The binder, a nanobody (VHH), covered a helical surface of a DUF5082 domain-containing protein from Shouchella, where lysines and arginines flanked a nonpolar patch. All structures and binding effects described here were computed, and none was measured.

Target sequence: MSDLQSVIQSMREVQQRLDNSSKTIFGLAKAKAESEKAYKIALRQEILTLKAAGHPATLILELAKGNEKIASLRLDRDIARETYKAGLDAMNNLRTEASLLQSILRWQNDMGS

Starting binder: QVQLQESGGGLVQAGGSLRLSCAASGSIFSIDAMGWYRQAPGKQRELVAHSGKDGTPYYADSVKGRFTISRDNAKNTVYLQMNSLKPEDTAVYYCNALVEISDDGYADYWGQGTQVTVSS

A model of the two together, with the target as the first chain:
């Protein structure tokens, strides 16, 4: 009985953590989208600037990516992408924990019957 | 794949005008900019004008005030109005599209070229 009550309490706590994670994931998705937009716009503009300056076509993309501002925006995008992936992984771990708690509860009910 | 089709080249007397057109087809969602290059015999291909999605134009110094680029994004077509033409404008004019091929990658696509000849 105390073991059953303990499992029920753990399920309530996992539900609360899942609710909080949903709010966090929305923010991370927005940050990822914003960082991707900022990088794409800046990269395109740098490529066009280099074309106007007459740089060889075969070098333009590498020169653009080597620009310090472009490289910083690319880092920001990569960080936001990885942070979003980590947030999704954390939610999946919570779902796995909830599934395990549900299985334990079912097993305890079967043993008590 | 993007395909580019130029039209409007030809022979014109100095001081005359021509209007070049270039229509894009194929995977057109990825086109970030369109423009015009030219290549005279024995010379390197040089940028004449380009226009991004926002319509902001760029012109080479040699054509400023004489050439006007415009872009119809709905038709994926770019135009080059060439006024006050000079013999030194004689070249093959190539349409160009700057195409996004990945998150970090761009490629240039080229038309077949159209001859512009300005006689004195």
């Amino acid at each position: 009985m105390s073991d059953l009550q303990s499992v029920i309490q753990s399920m309530r706590e996992v539900q609360q953590r899942l609710d909080n994670s949903s709010k966090t994931i929305f923010g991370l998705a927005k940050a990822k989208a914003e960082s991707e937009k900022a990088y794409k716009i800046a990269l395109r503009q740098e490529i066009l600037t280099l074309k106007a300056a007459g740089h060889p076509a075969t070098l333009i993309l590498e020169l653009a990516k080597g620009n310090e501002k472009i490289a910083s925006l690319r880092l920001d995008r990569d960080i936001a992408r990885e942070t979003y992936k980590a947030g999704l992984d954390a939610m999946n771990n919570l779902r796995t924990e909830a599934s395990l708690l549900q299985s334990i509860l079912r097993w305890q009910n079967d043993m008590g019957s | 794949q993007v395909q580019l089709q130029e039209s409007g080249g030809g022979l014109v007397q100095a001081g005359g005008s021509l209007r070049l057109s270039c229509a894009a087809s194929g995977s057109i969602f990825s086109i970030d900019a369109m423009g015009w290059y030219r290549q005279a015999p024995g010379k390197q291909r040089e940028l004449v004008a380009h226009s991004g999605k926002d319509g902001t134009p760029y012109y080479a110094d040699s054509v400023k005030g004489r050439f006007t680029i415009s872009r119809d994004n709905a038709k994926n077509t770019v135009y080059l109005q060439m006024n006050s033409l000079k013999p030194e404008d004689t070249a093959v004019y190539y349409c160009n599209a700057l195409v996004e091929i990945s998150d970090d990658g761009y490629a240039d696509y080229w038309g077949q070229g159209t001859q512009v000849t300005v006689s004195s």

Residues were numbered sequentially along each chain, not by an antibody scheme. Each mutant was built from the best design so far, the incumbent, and compared with it. All replacements were in the binder.

The first mutant carried T to S at position 56 and Y to W at 58 in CDR2, with E to D at 100 and Y to F at 106 in CDR3. On the target, T56 had no steady contact, Y58 packed and hydrogen-bonded at A52, E100 formed a salt bridge with K40, and Y106 packed against L43 and I47. Versus the incumbent, this mutant was predicted to be a far stronger binder, and all four replacements were kept. S56 grazed the target, W58 covered target L48, T49 and A52, D100 retained the bridge, and F106 added target K40 and R44 to its packing. Broader aromatic coverage may have helped, though no replacement was isolated.

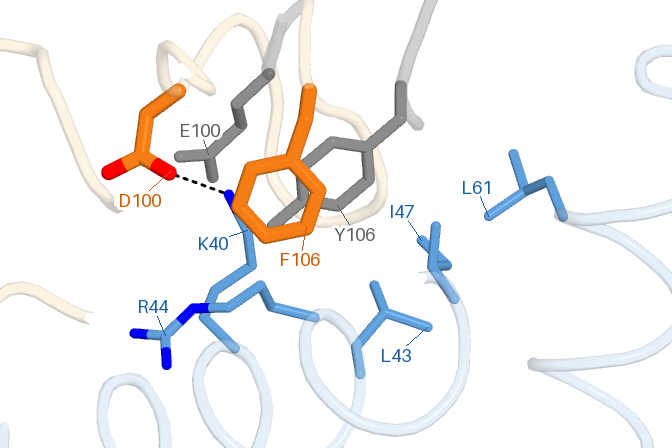
Y to F at 106 and E to D at 100 near target K40, L43, R44 and I47, with old side chains gray, new ones orange and target residues blue. Here and below, any dashes link polar atoms that lie close in one sampled model; a bond that most other predictions lack is treated as absent in the text.

The second mutant combined P to V at position 57, L to G at 98 and D to E at 108. P57 had grazed target Q45, L98 had brushed target R44, L48 and K51, and D108 had bridged to that lysine. The mutant was predicted to bind less avidly than the incumbent. The pose shifted, and V57 and G98 made no steady contact. E108 kept the bridge, so lost packing was a plausible cause.

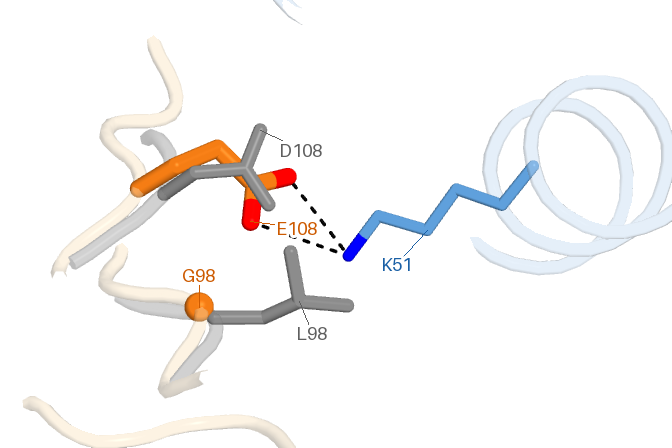
D to E at 108 and L to G at 98 near target K51, with the old binder laid onto the new pose.

Next came D to L at position 54, D to Q at 103 and F to E at 106. The aspartates had paired with target R44 and R81, respectively, and F106 had packed between target K40 and I47. The mutant was predicted to engage the target far less strongly than the incumbent. No reliable pose emerged. Removing salt bridges while placing a charge against nonpolar side chains was presumably costly.

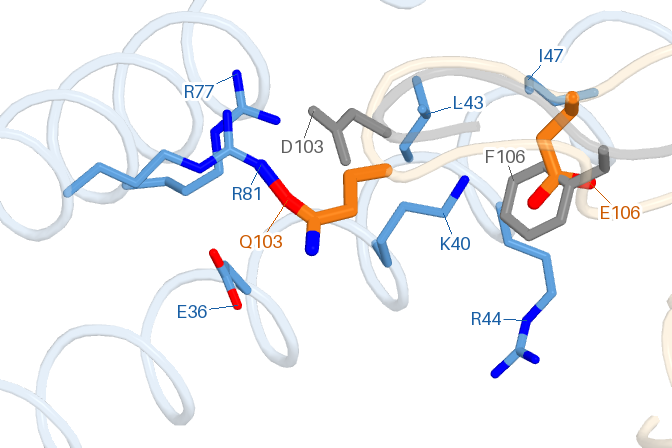
F to E at 106 and D to Q at 103 near target L43, I47 and R81.

Another mutant had D to K at position 32, D to S at 100, D to G at 103 and D to T at 104. These aspartates had bridged to target R44, K40, R81 and R77, in that order. Predicted binding dropped steeply, and the binder could not be placed with confidence. Stripping acids and adding a lysine probably suited this positively charged surface poorly.

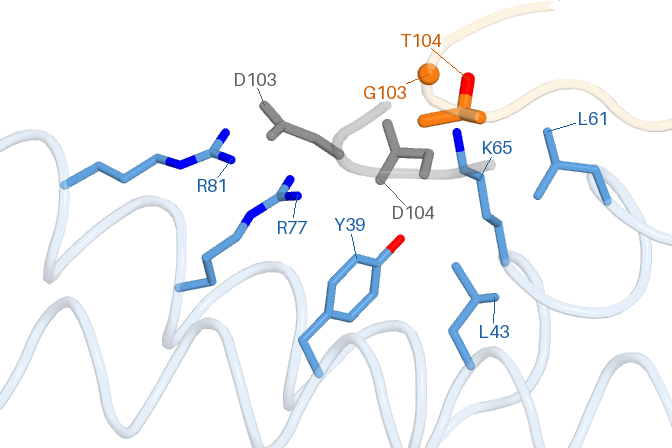
D to T at 104 and D to G at 103 near target Y39, R77 and R81.

The fifth mutant introduced I to S at position 28, D to S at 100 and D to E at 103. I28 had no steady contact, while the aspartates had paired with target K40 and R81. Of the two designs, the incumbent was by far the better predicted binder. S28 remained uninvolved and E103 bridged to both target R77 and R81, but S100 only hydrogen-bonded to target K40. Binder D32 also lost its bridge, so the gain at 103 may have been outweighed.

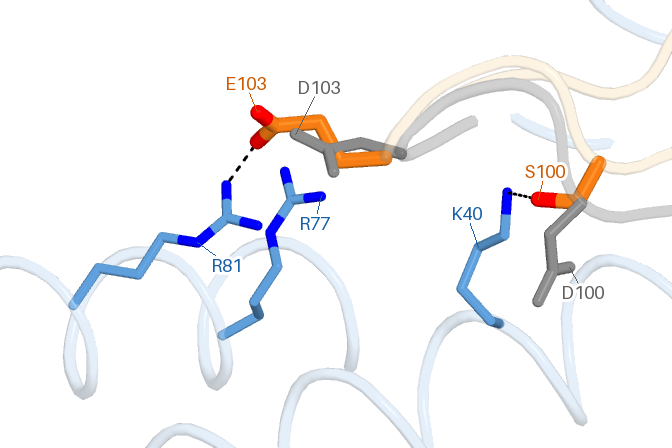
D to E at 103 and D to S at 100 near target K40, R77 and R81.

The sixth carried P to S at position 57, S to D at 102 and G to S at 105. P57 had grazed target Q45, the backbone of S102 had hydrogen-bonded to target K40, and G105 had brushed that lysine. Versus the incumbent, the mutant was computed to be the stronger binder, and it took over. S57 and D102 preserved the earlier contacts, while S105 made a backbone hydrogen bond to target K40 and packed against target L61. Binder S56 gained a hydrogen bond to target R44, though W58 lost target T49. A better-seated CDR3 and extra negative charge may both have contributed.

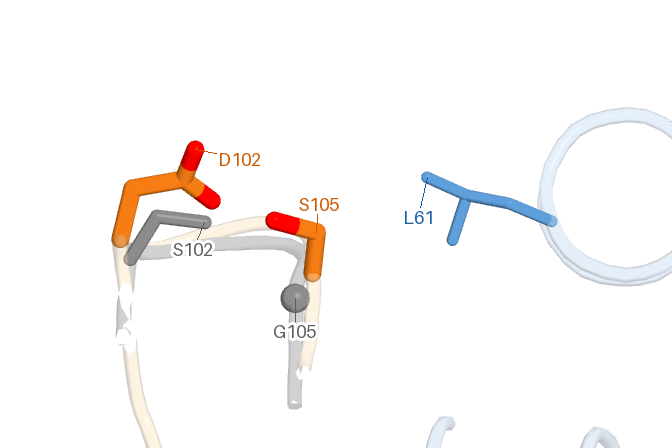
G to S at 105 and S to D at 102, with target L61.

D to N at positions 32 and 100 was then combined with F to Y at 106. The acids had paired with target R44 and K40, and F106 had packed against both, as well as L43 and I47. This mutant was expected to bind far less avidly than the incumbent. Both bridges disappeared, and Y106 hydrogen-bonded to the backbone of target K40 but packed less widely. Since asparagine resembles aspartate in shape, lost charge was a likely factor.

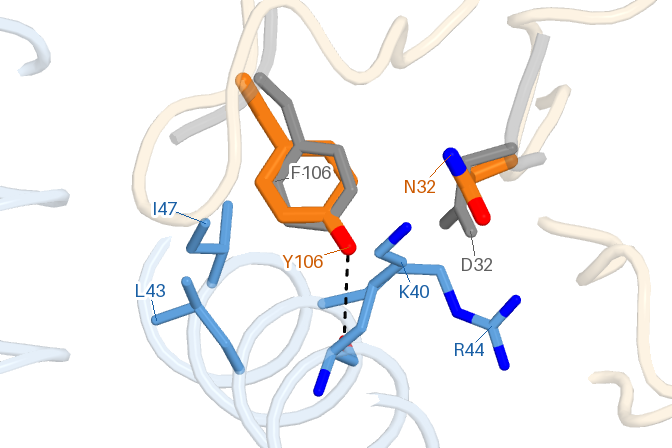
F to Y at 106 and D to N at 32 near target K40, L43, R44 and I47.

The next replacements were G to N at position 52, D to F at 54, S to A at 57 and F to L at 106. On the target, G52 and S57 had grazed R44 and Q45, D54 had contacted I41 and R44, and F106 had covered the patch around L43. In the model, the mutant engaged far less strongly than the incumbent. The pose moved, L106 packed against target L43, R44 and L61, and the new CDR2 residues made no steady contact, suggesting that this loop had lost its hold.

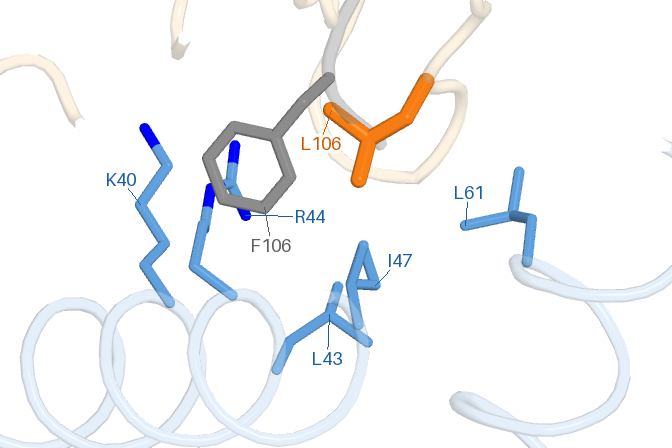
F to L at 106 near target L43, R44, I47 and L61.

The ninth mutant had A to R at position 33, G to V at 52, L to H at 98 and F to M at 106. All four original residues had touched target R44, G52 and L98 only lightly. Computed binding fell sharply, leaving no dependable pose. Crowding near that arginine, and repulsion from the new one, were possible causes.

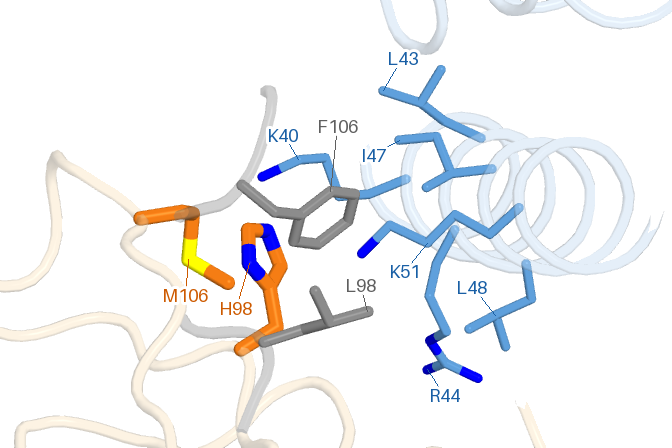
F to M at 106 and L to H at 98 near target R44, I47 and L48, laid onto the earlier pose.

The tenth combined D to H at position 103, D to A at 104 and F to L at 106. On the target, D103 had bridged to R81, D104 had held Y39, K65 and R77, and F106 had packed around L43. Of the two, the incumbent was expected to bind far better. The mutant's placement was uncertain, perhaps because CDR3 had lost both acidic anchors and an aromatic ring.

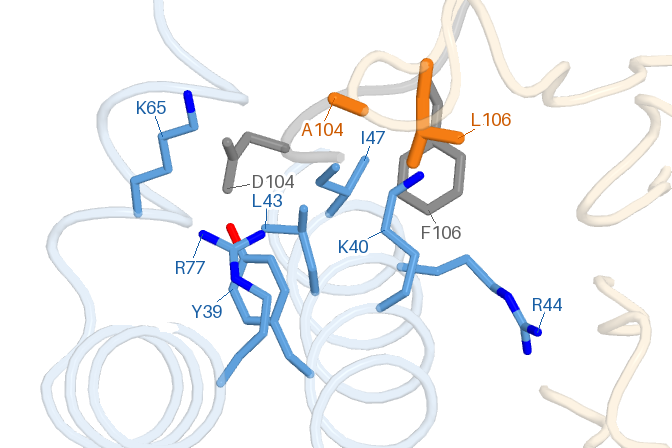
D to A at 104 and F to L at 106 near target Y39, L43 and R77, laid onto the earlier pose.

Another set comprised G to H at position 52, L to M at 98, D to S at 104 and F to I at 106. G52 and L98 had brushed target R44, D104 had bridged to target R77, and F106 had covered target L43 and I47. Versus the incumbent, this was predicted to be a much weaker binder. No convincing pose was found, though serine could not have supplied the charge, nor isoleucine a flat ring.

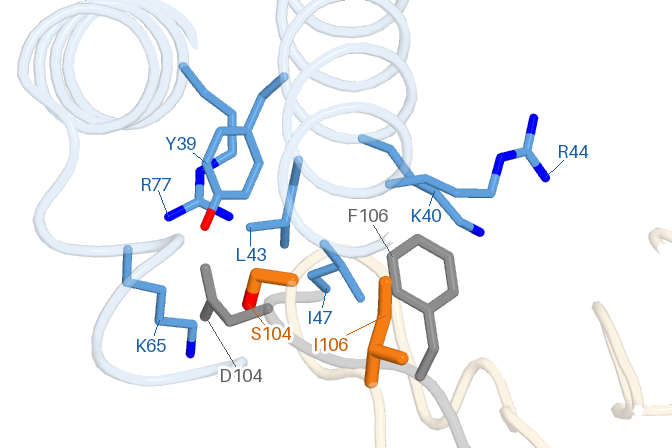
D to S at 104 and F to I at 106 near target Y39, L43, I47 and R77.

The twelfth mutant carried D to E at position 32, A to D at 33, D to T at 103 and D to S at 108. D32 and A33 had contacted target R44, while D103 and D108 had paired with target R81 and K51. The mutant was computed to bind far less avidly than the incumbent, and its pose was unresolved. An added acid in CDR1 apparently could not offset those removed from CDR3.

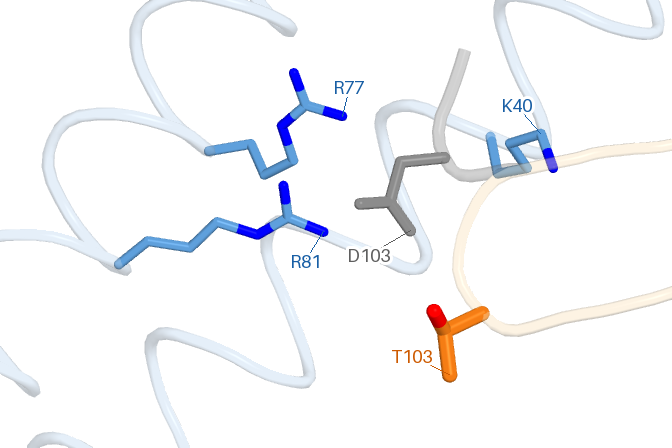
D to T at 103 near target R77 and R81, laid onto the earlier pose.

Next were H to I at position 50, D to M at 103 and D to E at 108. H50 had packed against target L48, and the acids had paired with target R81 and K51. The mutant was predicted to engage far less strongly than the incumbent and had no trustworthy pose. Methionine's inability to form a salt bridge was one possible cause.

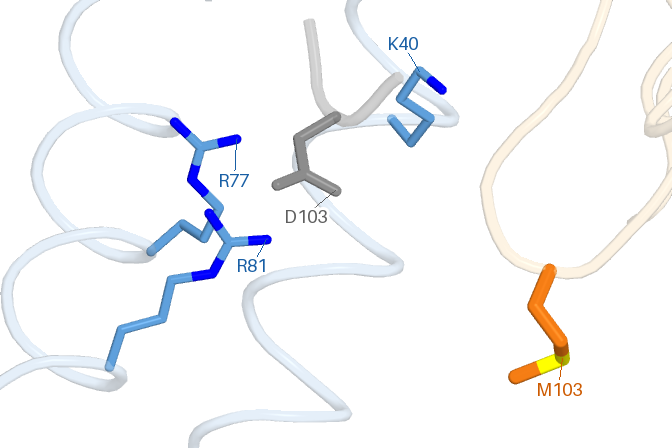
D to M at 103 near target R77 and R81, laid onto the earlier pose.

The fourteenth had D to E at positions 32 and 103, with S to G at 105. The aspartates had bridged to target R44 and R81, and S105 had held target K40 and L61. Predicted binding dropped markedly. Both glutamates kept their bridges, but G105 only skimmed the target, and binder A33, L47 and D54 lost packing contacts. Charge alone thus seemed insufficient without a close fit.

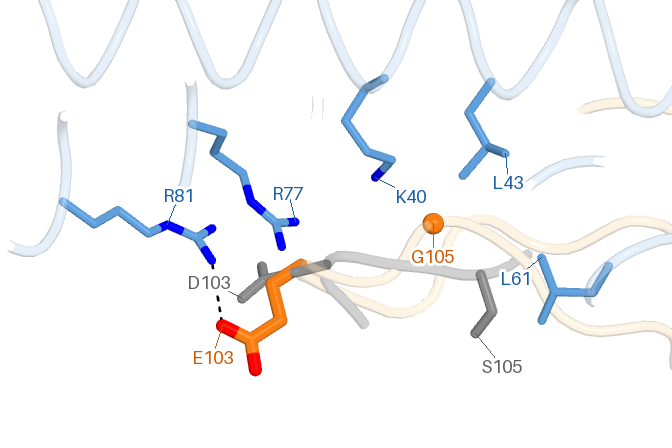
D to E at 103 and S to G at 105 near target K40, L61 and R81.

S to T at position 56 and W to Y at 58 were then joined with L to F at 98. On the target, S56 had hydrogen-bonded to R44, W58 had covered L48 and A52, and L98 had made only light contact. Of the two, the better predicted binder was the incumbent. F98 packed against target I47, L48 and K51, but T56 lost steady contact and Y58 held only target A52. The CDR2 losses may have outweighed the new packing.

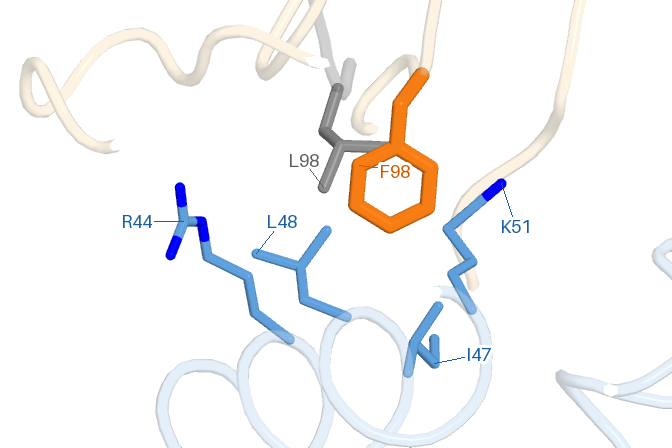
L to F at 98 near target I47, L48 and K51.

The sixteenth combined G to A at position 52, D to Y at 100 and D to W at both 103 and 104. G52 had grazed target R44, and the acids had paired with target K40, R81 and R77. Versus the incumbent, the mutant was modelled as a far weaker binder, with no credible pose. Bulky rings were apparently poor substitutes for compact carboxylates here.

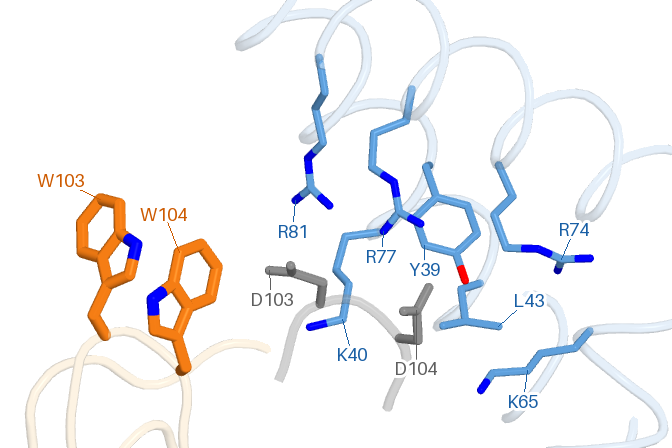
D to W at 103 and 104 near target Y39, R77 and R81, laid onto the earlier pose.

Another mutant carried D to L at position 54, S to G at 56, S to D at 57 and L to Q at 98. D54 and S56 had bonded to target R44, while S57 and L98 had touched the target lightly. The mutant was expected to bind much less avidly than the incumbent. On the target, L54 packed against K37 and I41, G56 hydrogen-bonded to Q45, D57 grazed it, and Q98 rested against R44. That arginine lost its bridges to binder positions 32 and 54, a plausible cause.

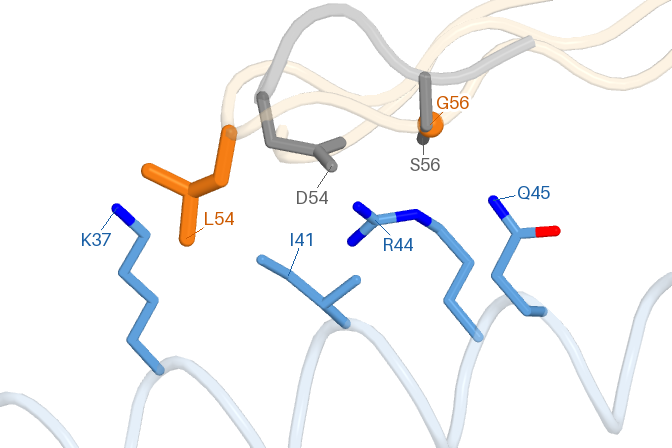
D to L at 54 and S to G at 56 near target K37, I41, R44 and Q45.

The eighteenth had A to G at position 33, S to T at 56 and 105, and D to N at 108. On the target, A33 and S56 had contacted R44, S105 had held K40 and L61, and D108 had bridged to K51. The mutant's modelled engagement was far weaker than the incumbent's. Both threonines preserved the serines' contacts, whereas G33 lost its packing and N108 only brushed the lysine, making these the likelier causes.

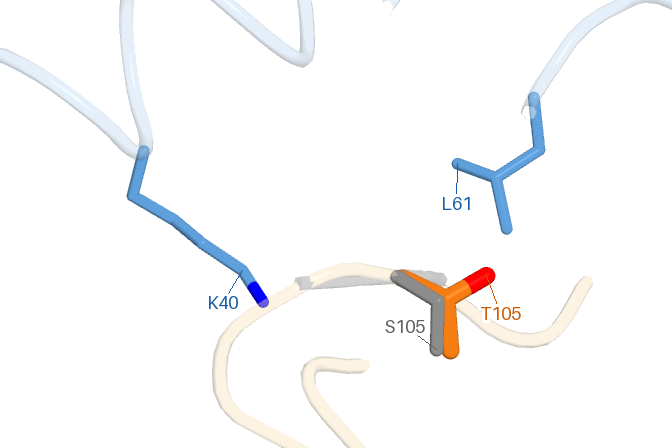
S to T at 105 near target K40 and L61.

The best design overall was the sixth mutant, which retained the first mutant's replacements. It was predicted to bind far better than the start, with moderate confidence in its interface.

Final binder: QVQLQESGGGLVQAGGSLRLSCAASGSIFSIDAMGWYRQAPGKQRELVAHSGKDGSSWYADSVKGRFTISRDNAKNTVYLQMNSLKPEDTAVYYCNALVDIDDDSFADYWGQGTQVTVSS

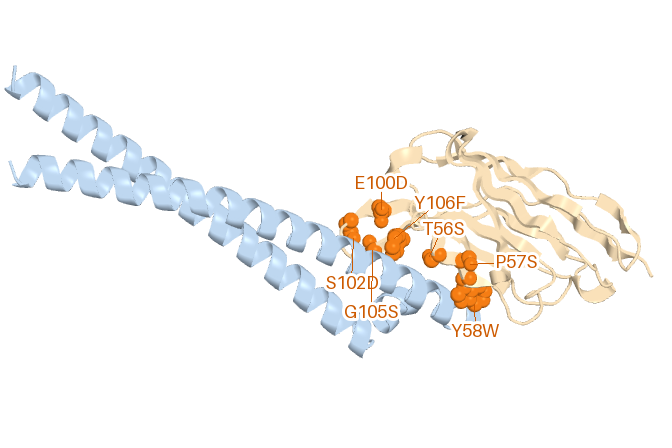
The final complex, with the target pale blue, the binder pale orange and side chains differing from the start as orange spheres.

Because replacements always came in groups, preferences at individual positions remained inferences. The predictions favored aspartates facing the target's basic residues: binder positions 32 and 54 at R44, 100 at K40, 103 at R81, 104 at R77 and 108 at K51. They also favored aromatic cover of the nonpolar patch, with binder F106 over target L43 and I47 and binder W58 over target L48 and A52. Small side chains suited binder positions 33, 52, 56 and 105, with serines at the latter two taking part in hydrogen bonds. The predictions argued against neutralizing or reversing the acids, lengthening them to glutamate, giving up the phenylalanine at 106 or crowding target R44.